# Side-chain changes in a minibinder against Hcp

The target is Hcp from Acetobacteraceae, the protein that forms the tube of the type VI secretion system.

Target sequence: MPILMQYKDVPGESKIKGFEKYIEVTSFEFGLGRRITSGVNSVREGSVVNMSEIVVKKSTDGTTIKLFEQACFGKLNNDVKFSFVRTGAGDPQEFMGIYLKNTGVSGLAFKAAGGSGVDSRPGETLHLNFGEIEVKYNPIGDDLTGSPSSTTWKLSSMTK

The starting design is a helical minibinder of 91 residues: GDDDDDDGGVSDEELEKLFDEIIKIFKVIRDIFGDDEDDPDFKEARKLLIDAVKVYVALLFSGDEELAKKLKKRLKSLKKFLKEIKDKRKQ

Modelled complex:
Amino acid sequence: MPILMQYKDVPGESKIKGFEKYIEVTSFEFGLGRRITSGVNSVREGSVVNMSEIVVKKSTDGTTIKLFEQACFGKLNNDVKFSFVRTGAGDPQEFMGIYLKNTGVSGLAFKAAGGSGVDSRPGETLHLNFGEIEVKYNPIGDDLTGSPSSTTWKLSSMTK
Amino acid sequence: GDDDDDDGGVSDEELEKLFDEIIKIFKVIRDIFGDDEDDPDFKEARKLLIDAVKVYVALLFSGDEELAKKLKKRLKSLKKFLKEIKDKRKQ
């Protein structure tokens, strides 16, 4: 399952049909939570929602210099999109999209493969801080032949 | 030990140290200039830092000790440049 990122105008190396020049990522991690107090007059109260930064892993590639520049000097007003793509008998299709607004790169770390291997491309971890997140889900069939429908969840980031 | 870090390649530990140095230099640039991104010295410092990162990325792919030496020289020159700017701004 390919995961593809568009970071503003930073072109990636994707050659996936319909997703050319997207940035290929190998992992995507996001979470949210809140503490819920209990036991007071049958009313439960949730605290302010804590949203994690998005943590992305990717191989070091042609985007690395620009993403490093974004981490150091970039503004925090970028639009960033993740496409979760299902491949099958037909053309690749997005079954989930995650849209970030007011986003910046808050961290970049490298992991060297070391040594001599042909597949020893360096890796990197990106941390993305965002102001808003929207999730769109297209429940496409397993073979990408089902009737698409979408449900949109729009979440506002609440920071402490 | 067995001198693995001298086998004609750059160790992961050395790569981490070089990256940490790049990050420290970035912090110095922000300390000197803050949000004054129109300053010609800022623009030069930014360009020199990004040029150093290009060498670092090439080093990540190759492990070439000559690139590590080139990077170290560039970082040293950039630190000197920033010190001169910091001194000038104090008058």
């Amino acid at each position: 399952m390919p995961i593809l990122m568009q970071y503003k105008d930073v072109p990636g190396e994707s050659k996936i049909k319909g997703f050319e020049k997207y940035i290929e990522v190998t992992s995507f991690e996001f979470g949210l939570g809140r503490r819920i107090t209990s036991g007071v007059n049958s009313v439960r109260e949730g605290s302010v929602v804590n949203m994690s930064e998005i943590v992305v892993k990717k191989s070091t590639d042609g985007t690395t210099i620009k993403l490093f520049e974004q981490a150091c000097f970039g503004k925090l007003n970028n639009d960033v999109k993740f496409s979760f793509v299902r491949t099958g008998a037909g053309d690749p299709q997005e079954f989930m999209g995650i849209y970030l607004k007011n986003t910046g790169v808050s961290g970049l770390a490298f992991k060297a493969a070391g040594g001599s291997g042909v597949d020893s491309r360096p890796g990197e971890t990106l941390h993305l801080n965002f102001g808003e997140i929207e999730v769109k889900y297209n429940p496409i069939g397993d073979d990408l032949t089902g009737s698409p429908s979408s449900t949109t969840w729009k979440l506002s980031s609440m920071t402490k | 030990g067995d001198d693995d870090d001298d086998d004609g390649g750059v160790s992961d530990e050395e790569l981490e140290k070089l990256f940490d140095e790049i990050i420290k230099i970035f912090k110095v640039i922000r300390d000197i200039f803050g949000d004054d991104e129109d300053d010609p010295d800022f623009k030069e410092a930014r360009k020199l830092l990004i040029d150093a990162v290009k060498v670092y990325v090439a080093l990540l792919f190759s492990g070439d000790e000559e690139l590590a030496k080139k990077l170290k020289k560039r970082l040293k020159s950039l630190k000197k440049f920033l010190k001169e700017i910091k001194d000038k701004r104090k008058q």

The site on the target comprises helical residues Thr64, Ile65, Phe68, Glu69, Cys72 and Phe73, strand residues Leu108 and Phe110, and loop residues Thr60, Asp61, Lys75, Ala112 and Pro122. The binder faces it with its first and second helices. All structures here are models, so every effect on binding is a prediction, not a measurement. Each trial modifies the best design so far and is compared with it.

## The second helix and the hydrophobic face of Hcp

Trial 1 makes Leu48→Met + Ala52→Ile + Val53→Phe in the binder's second helix. Only Val53 has a steady contact beforehand, with the target's Phe68. The variant ranks better, and all three changes are carried forward. Phe53 reaches the target's Thr64, Ile65 and Phe68, while Met48 and Ile52 make no lasting contact. Elsewhere in the binder, Leu49 gains contact with Phe68, Phe19 loses it, and Arg30 loses a hydrogen bond to the backbone of the target's Cys72. The ring's wider coverage is a plausible cause of the gain, though this trial alone cannot separate the changes.

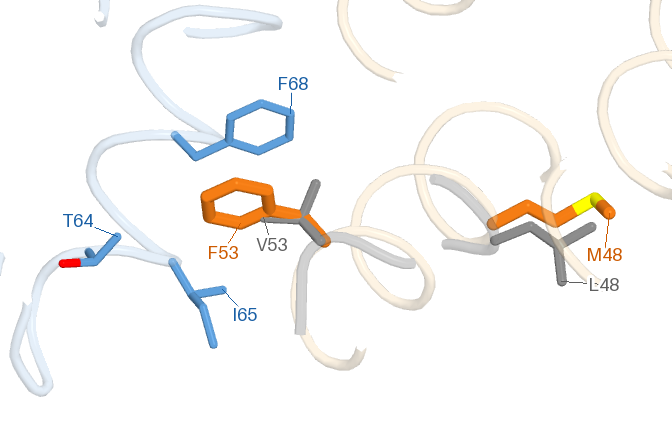
The binder's Val53→Phe and Leu48→Met are shown with target Thr64, Ile65 and Phe68, with old side chains in gray, new ones in orange and target residues in blue. The close-ups each come from a single predicted structure, whose polar contacts are dashed; the discussion ignores those that don't recur across predictions.

Trial 2 tests Tyr56→Ile, replacing a second-helix ring that rests against the target's Phe110. The change is predicted to be strongly deleterious. Ile56 has no steady partner, and the binder's Leu60 also loses Phe110, although its Leu15 picks up the target's Ala112. Isoleucine is probably too short to stand in for the aromatic contact.

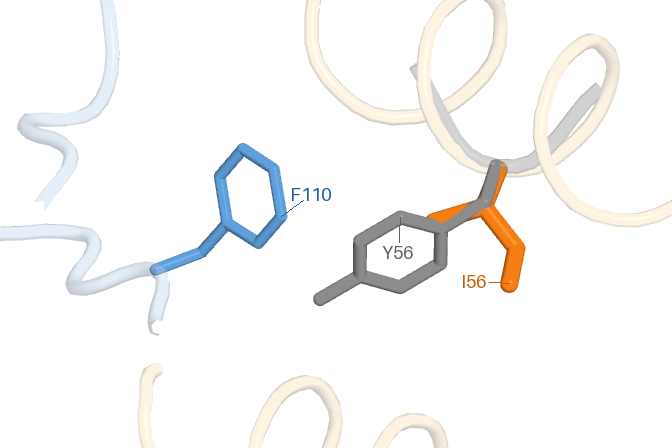
Tyr56→Ile is shown with target Phe110.

In trial 3, Ile50→Asp alters a binder residue that lies against the target's Phe68, Glu69 and Phe73. The variant ranks far worse. It has no reliably modeled placement on the target, so its contacts cannot be read. A carboxylate would probably be costly to bury among phenylalanines and could also repel Glu69.

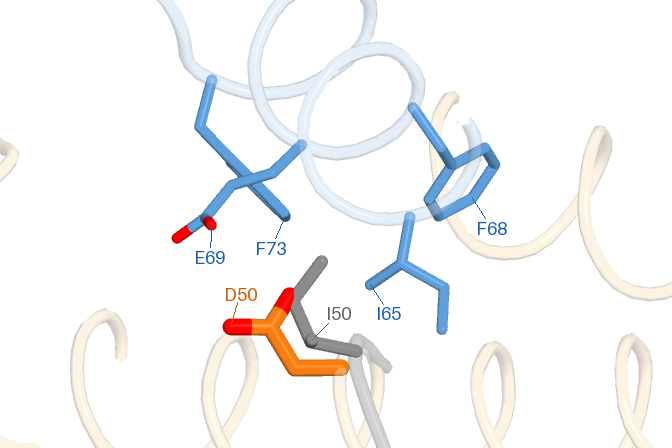
Ile50→Asp, laid onto the earlier design's pose, is shown with target Ile65, Phe68, Glu69 and Phe73.

Trial 4 introduces Leu60→Val farther along the helix, where the leucine touches the target's Phe110 and Pro122. This is expected to hurt binding. Valine keeps both partners, so no lost contact explains the result, but its shorter side chain may fill the space less snugly.

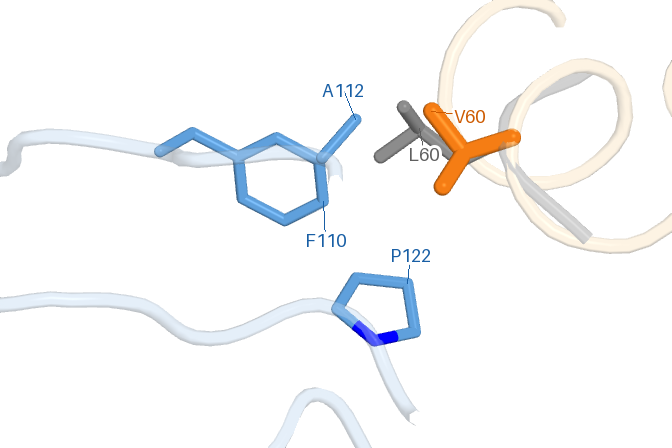
Leu60→Val is shown with target Phe110, Ala112 and Pro122.

Trial 5, Ile50→Phe, returns to the binder isoleucine that meets the target's Phe68, Glu69 and Phe73. Binding is predicted to diminish sharply. The ring touches the same residues, so the contacts alone do not account for the loss. Together with the aspartate result, it suggests that this position needs isoleucine's size and shape as well as its nonpolar character.

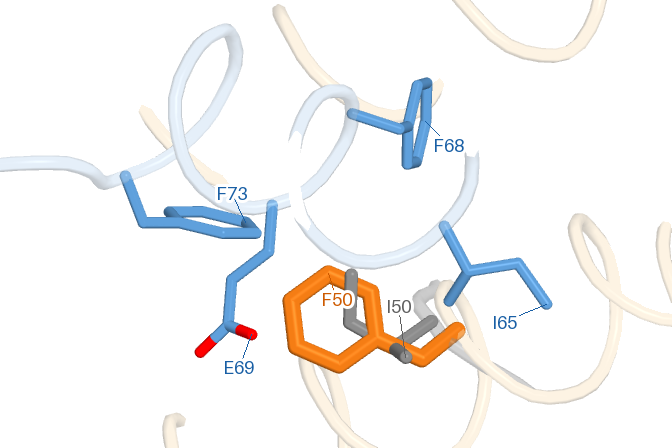
Ile50→Phe is shown with target Ile65, Phe68, Glu69 and Phe73.

## Binder residues around the target's helix

Trial 6 combines Phe19→Val + Phe53→Met. The binder's Phe19, in the first helix, contacts the target's Phe110, and Phe53 covers Thr64, Ile65 and Phe68. The pair ranks far worse. Val19 still touches Phe110, while Met53 meets Ile65, Phe68 and Phe110 but not Thr64. Removing both rings probably loosens the hydrophobic packing, though neither change can be blamed individually.

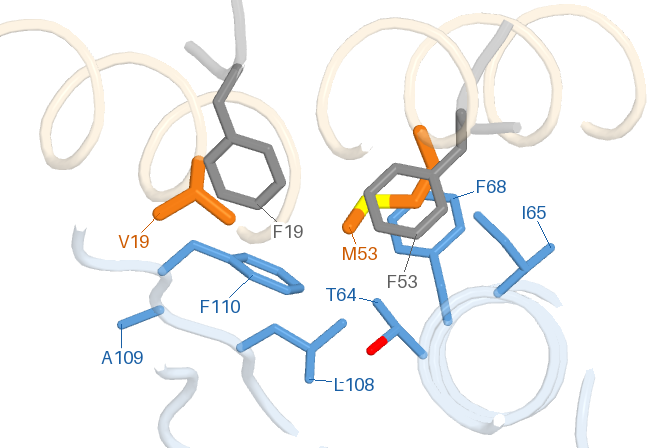
Phe53→Met and Phe19→Val are shown with target Thr64, Ile65, Phe68, Leu108, Ala109 and Phe110.

Trial 7 makes Leu49→Ala, at a second-helix leucine in contact with the target's Phe68 and Phe73. The change is predicted to be very harmful, and the binder's position on Hcp becomes uncertain. A lone methyl group likely leaves a gap beside the target's rings.

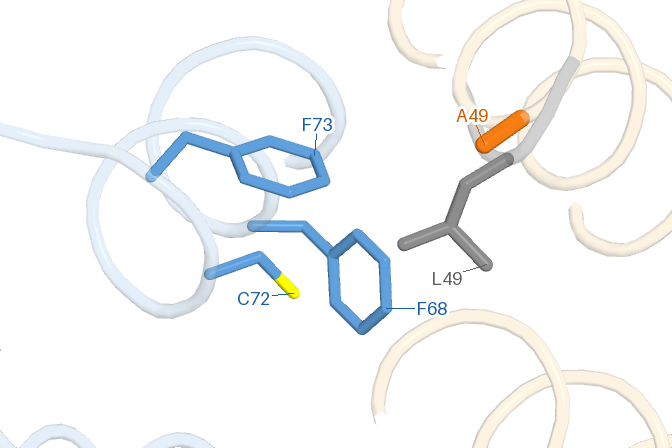
Leu49→Ala is shown with target Phe68, Cys72 and Phe73.

Trial 8, Phe53→Val, restores the binder's starting residue in place of the ring that spans the target's Thr64, Ile65 and Phe68. The variant ranks far worse. Valine reaches only Phe68. The binder's Leu49 and Ile50 lose their contacts with that residue, while Phe19 regains its own. Because Met48 and Ile52 remain, this trial isolates a large contribution from Phe53, which appears both to cover more surface and to help seat its neighbors.

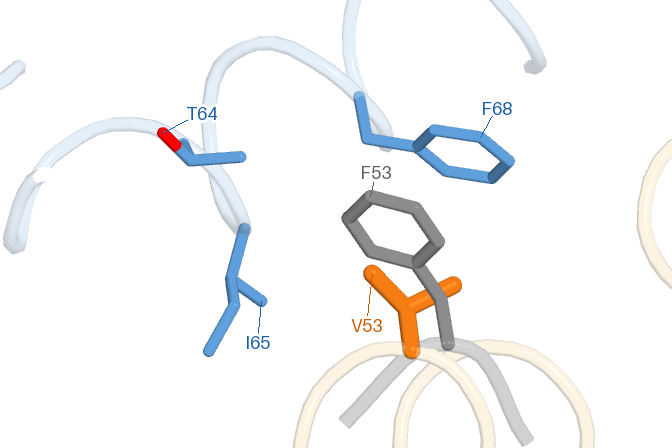
Phe53→Val is shown with target Thr64, Ile65 and Phe68.

Trial 9 pairs Arg46→Ala + Leu49→Tyr in the second helix. Arg46 lies along the target's Glu69 and Phe73 and forms a salt bridge with Glu69, while Leu49 touches Phe68 and Phe73. The combination is expected to hurt greatly, and modeling yields no trustworthy complex. Alanine cannot form the salt bridge, and tyrosine may crowd a space suited to leucine. Either or both could be responsible.

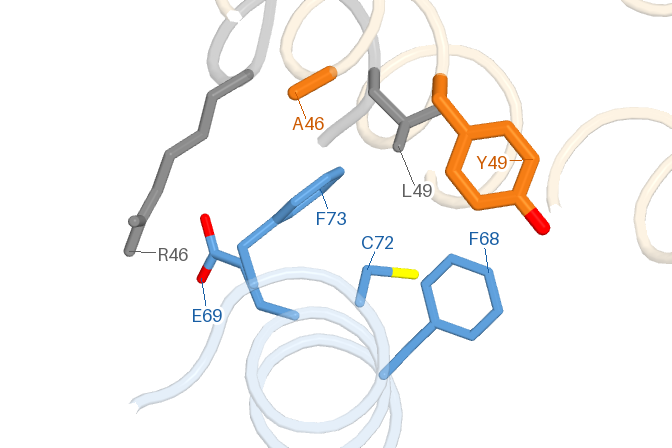
Leu49→Tyr and Arg46→Ala are shown with target Phe68, Glu69, Cys72 and Phe73.

Trial 10 reverses a charge with Lys54→Glu, where the binder's lysine touches the target's Ile65. The change is predicted to be neutral and is not kept. Glu54 maintains the contact, and the hydrogen bond from the binder's Arg30 to the target's Cys72 reappears. The contact with Ile65 probably uses the side chain's carbon stem, leaving the terminal charge unimportant.

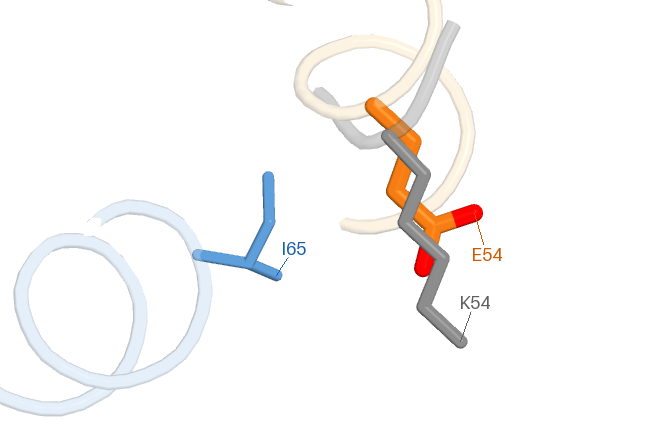
Lys54→Glu is shown with target Ile65.

## The target's loops and nearby binder surfaces

Trial 11 tests Asp12→Ile in the binder's first helix, where the aspartate only grazes the target's Ala112. The variant ranks worse. Ile12 nevertheless settles against Ala112 and Ala113, and the Arg30 hydrogen bond to the target's Cys72 again returns. These added contacts do not explain the decline. One possibility is that this peripheral position is too exposed to suit a hydrophobic side chain.

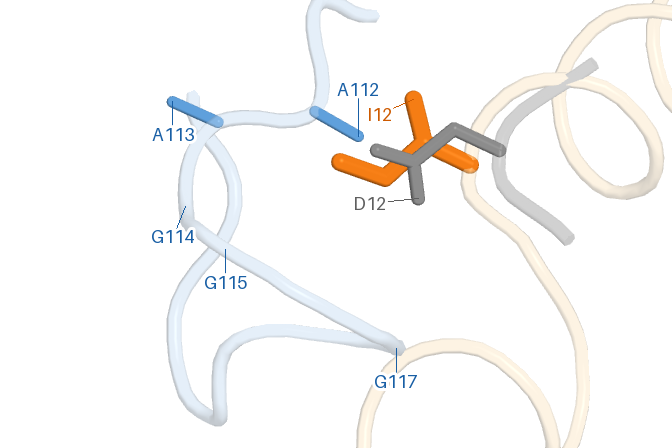
Asp12→Ile is shown with target Ala112, Ala113, Gly114, Gly115 and Gly117.

Trial 12 makes Asp12→Glu at the same lightly held position beside the target's Ala112. This is predicted to boost binding, and Glu12 joins the best design so far. It brushes the target's Lys111 as well as Ala112. The longer side chain may bring its negative charge nearer the lysine, although no salt bridge is seen. Glutamate also generally suits helices better than aspartate does.

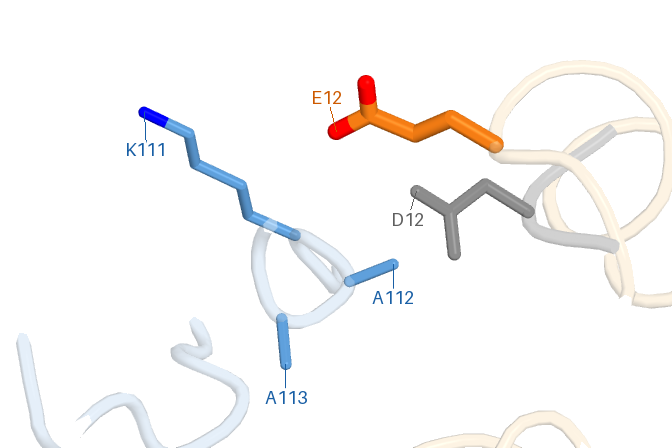
Asp12→Glu is shown with target Lys111, Ala112 and Ala113.

Trial 13 applies Phe61→Tyr + Lys79→Gln. The binder's Phe61, in the second helix, contacts the target's Thr60 and Pro122, while Lys79, in the third, has no steady partner. The pair is predicted to be beneficial, and both changes are retained. Tyr61 keeps the same partners and Gln79 gains none, so the contacts leave the gain unexplained. A hydroxyl may suit this partly polar edge, but the effect cannot be assigned to either change.

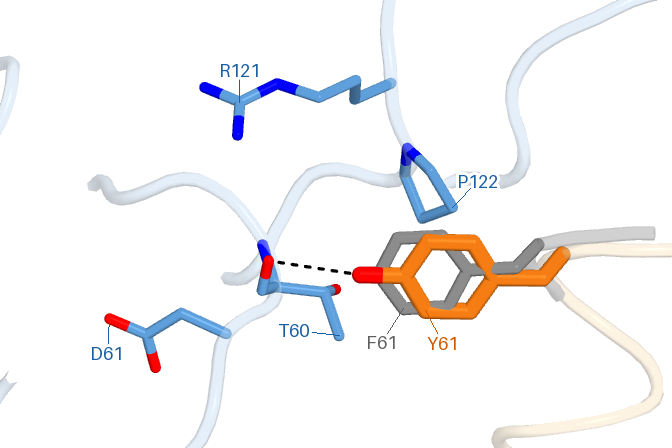
Phe61→Tyr is shown with target Thr60, Asp61, Arg121 and Pro122.

Trial 14 introduces Glu44→Lys at a second-helix position that has no lasting contact with Hcp. The change is predicted to be harmless, with no gain, and is not adopted. Lys44 likewise stays clear of the target, which probably explains why either charge is tolerated.

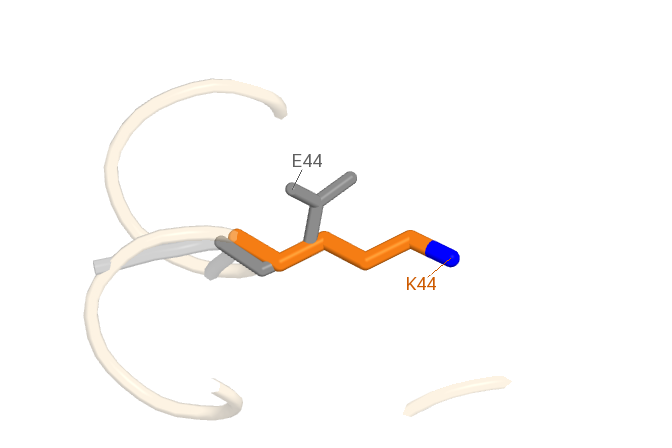
Glu44→Lys is shown with no target residue close enough to be drawn.

## Contacts from the first and second helices

Trial 15 combines Leu15→Met + Arg30→Gln + Phe53→Ile. In the best design so far, the first helix's Leu15 skims the target's Ala112, and Arg30 hydrogen-bonds to the backbone of Cys72. Phe53 contacts Thr64, Ile65, Phe68 and now also Phe110. The variant ranks far worse. Met15 and Gln30 hold no steady contacts, and Ile53 keeps only Ile65 and Phe68.

The rest of the second helix also changes partners. Arg46 loses its packing against the target's Glu69, and Leu49 and Ile50 lose Phe68, while Tyr56 gains Phe68 and Val57 gains Thr64. The pattern partly resembles that of Phe53→Val, making the missing ring a likely contributor, though the other changes may share the blame.

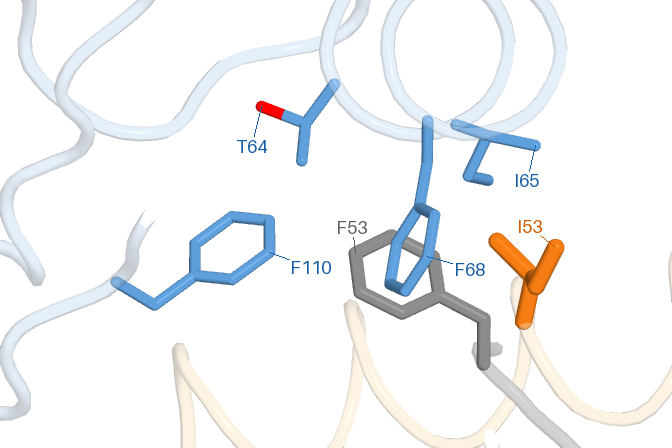
Phe53→Ile is shown with target Thr64, Ile65, Phe68 and Phe110.

## The complete interface

The best design overall comes from trial 13 and carries Asp12→Glu + Leu48→Met + Ala52→Ile + Val53→Phe + Phe61→Tyr + Lys79→Gln. It ranks far better than the starting design, and its interface is modeled with confidence.

Final sequence: GDDDDDDGGVSEEELEKLFDEIIKIFKVIRDIFGDDEDDPDFKEARKMLIDIFKVYVALLYSGDEELAKKLKKRLKSLQKFLKEIKDKRKQ

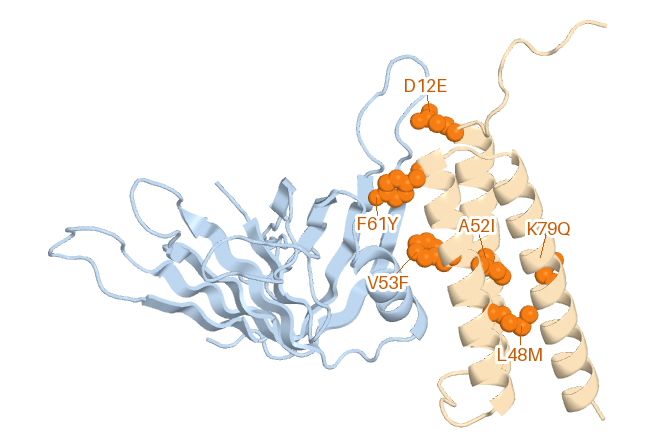
The whole final complex is shown with the target in pale blue, the binder in pale orange and side chains that differ from the start as orange spheres.

Against Hcp, the predictions favor a closely fitted hydrophobic face on the binder's second helix. Phenylalanine at position 53 spans the target's Thr64, Ile65, Phe68 and Phe110. Leu49 and Ile50 supply medium-sized aliphatic side chains beside Phe68, while the Tyr56 ring and the full length of Leu60 cover Phe110. The first helix adds Phe19, Ile22 and Phe26 against the target's phenylalanines, although these are not tested individually.

Around this core, the best model has binder Arg46 paired with target Glu69, Arg30 bonded to the Cys72 backbone, and an aromatic ring at position 61 against Thr60 and Pro122. At binder position 12, the predictions favor glutamate over aspartate or isoleucine, and they accept either charge at 44 and 54. They argue against shrinking residues 49, 53, 56 or 60, placing an acid or a bulky ring at 50, and assuming that extra hydrophobic contact at the edge will help.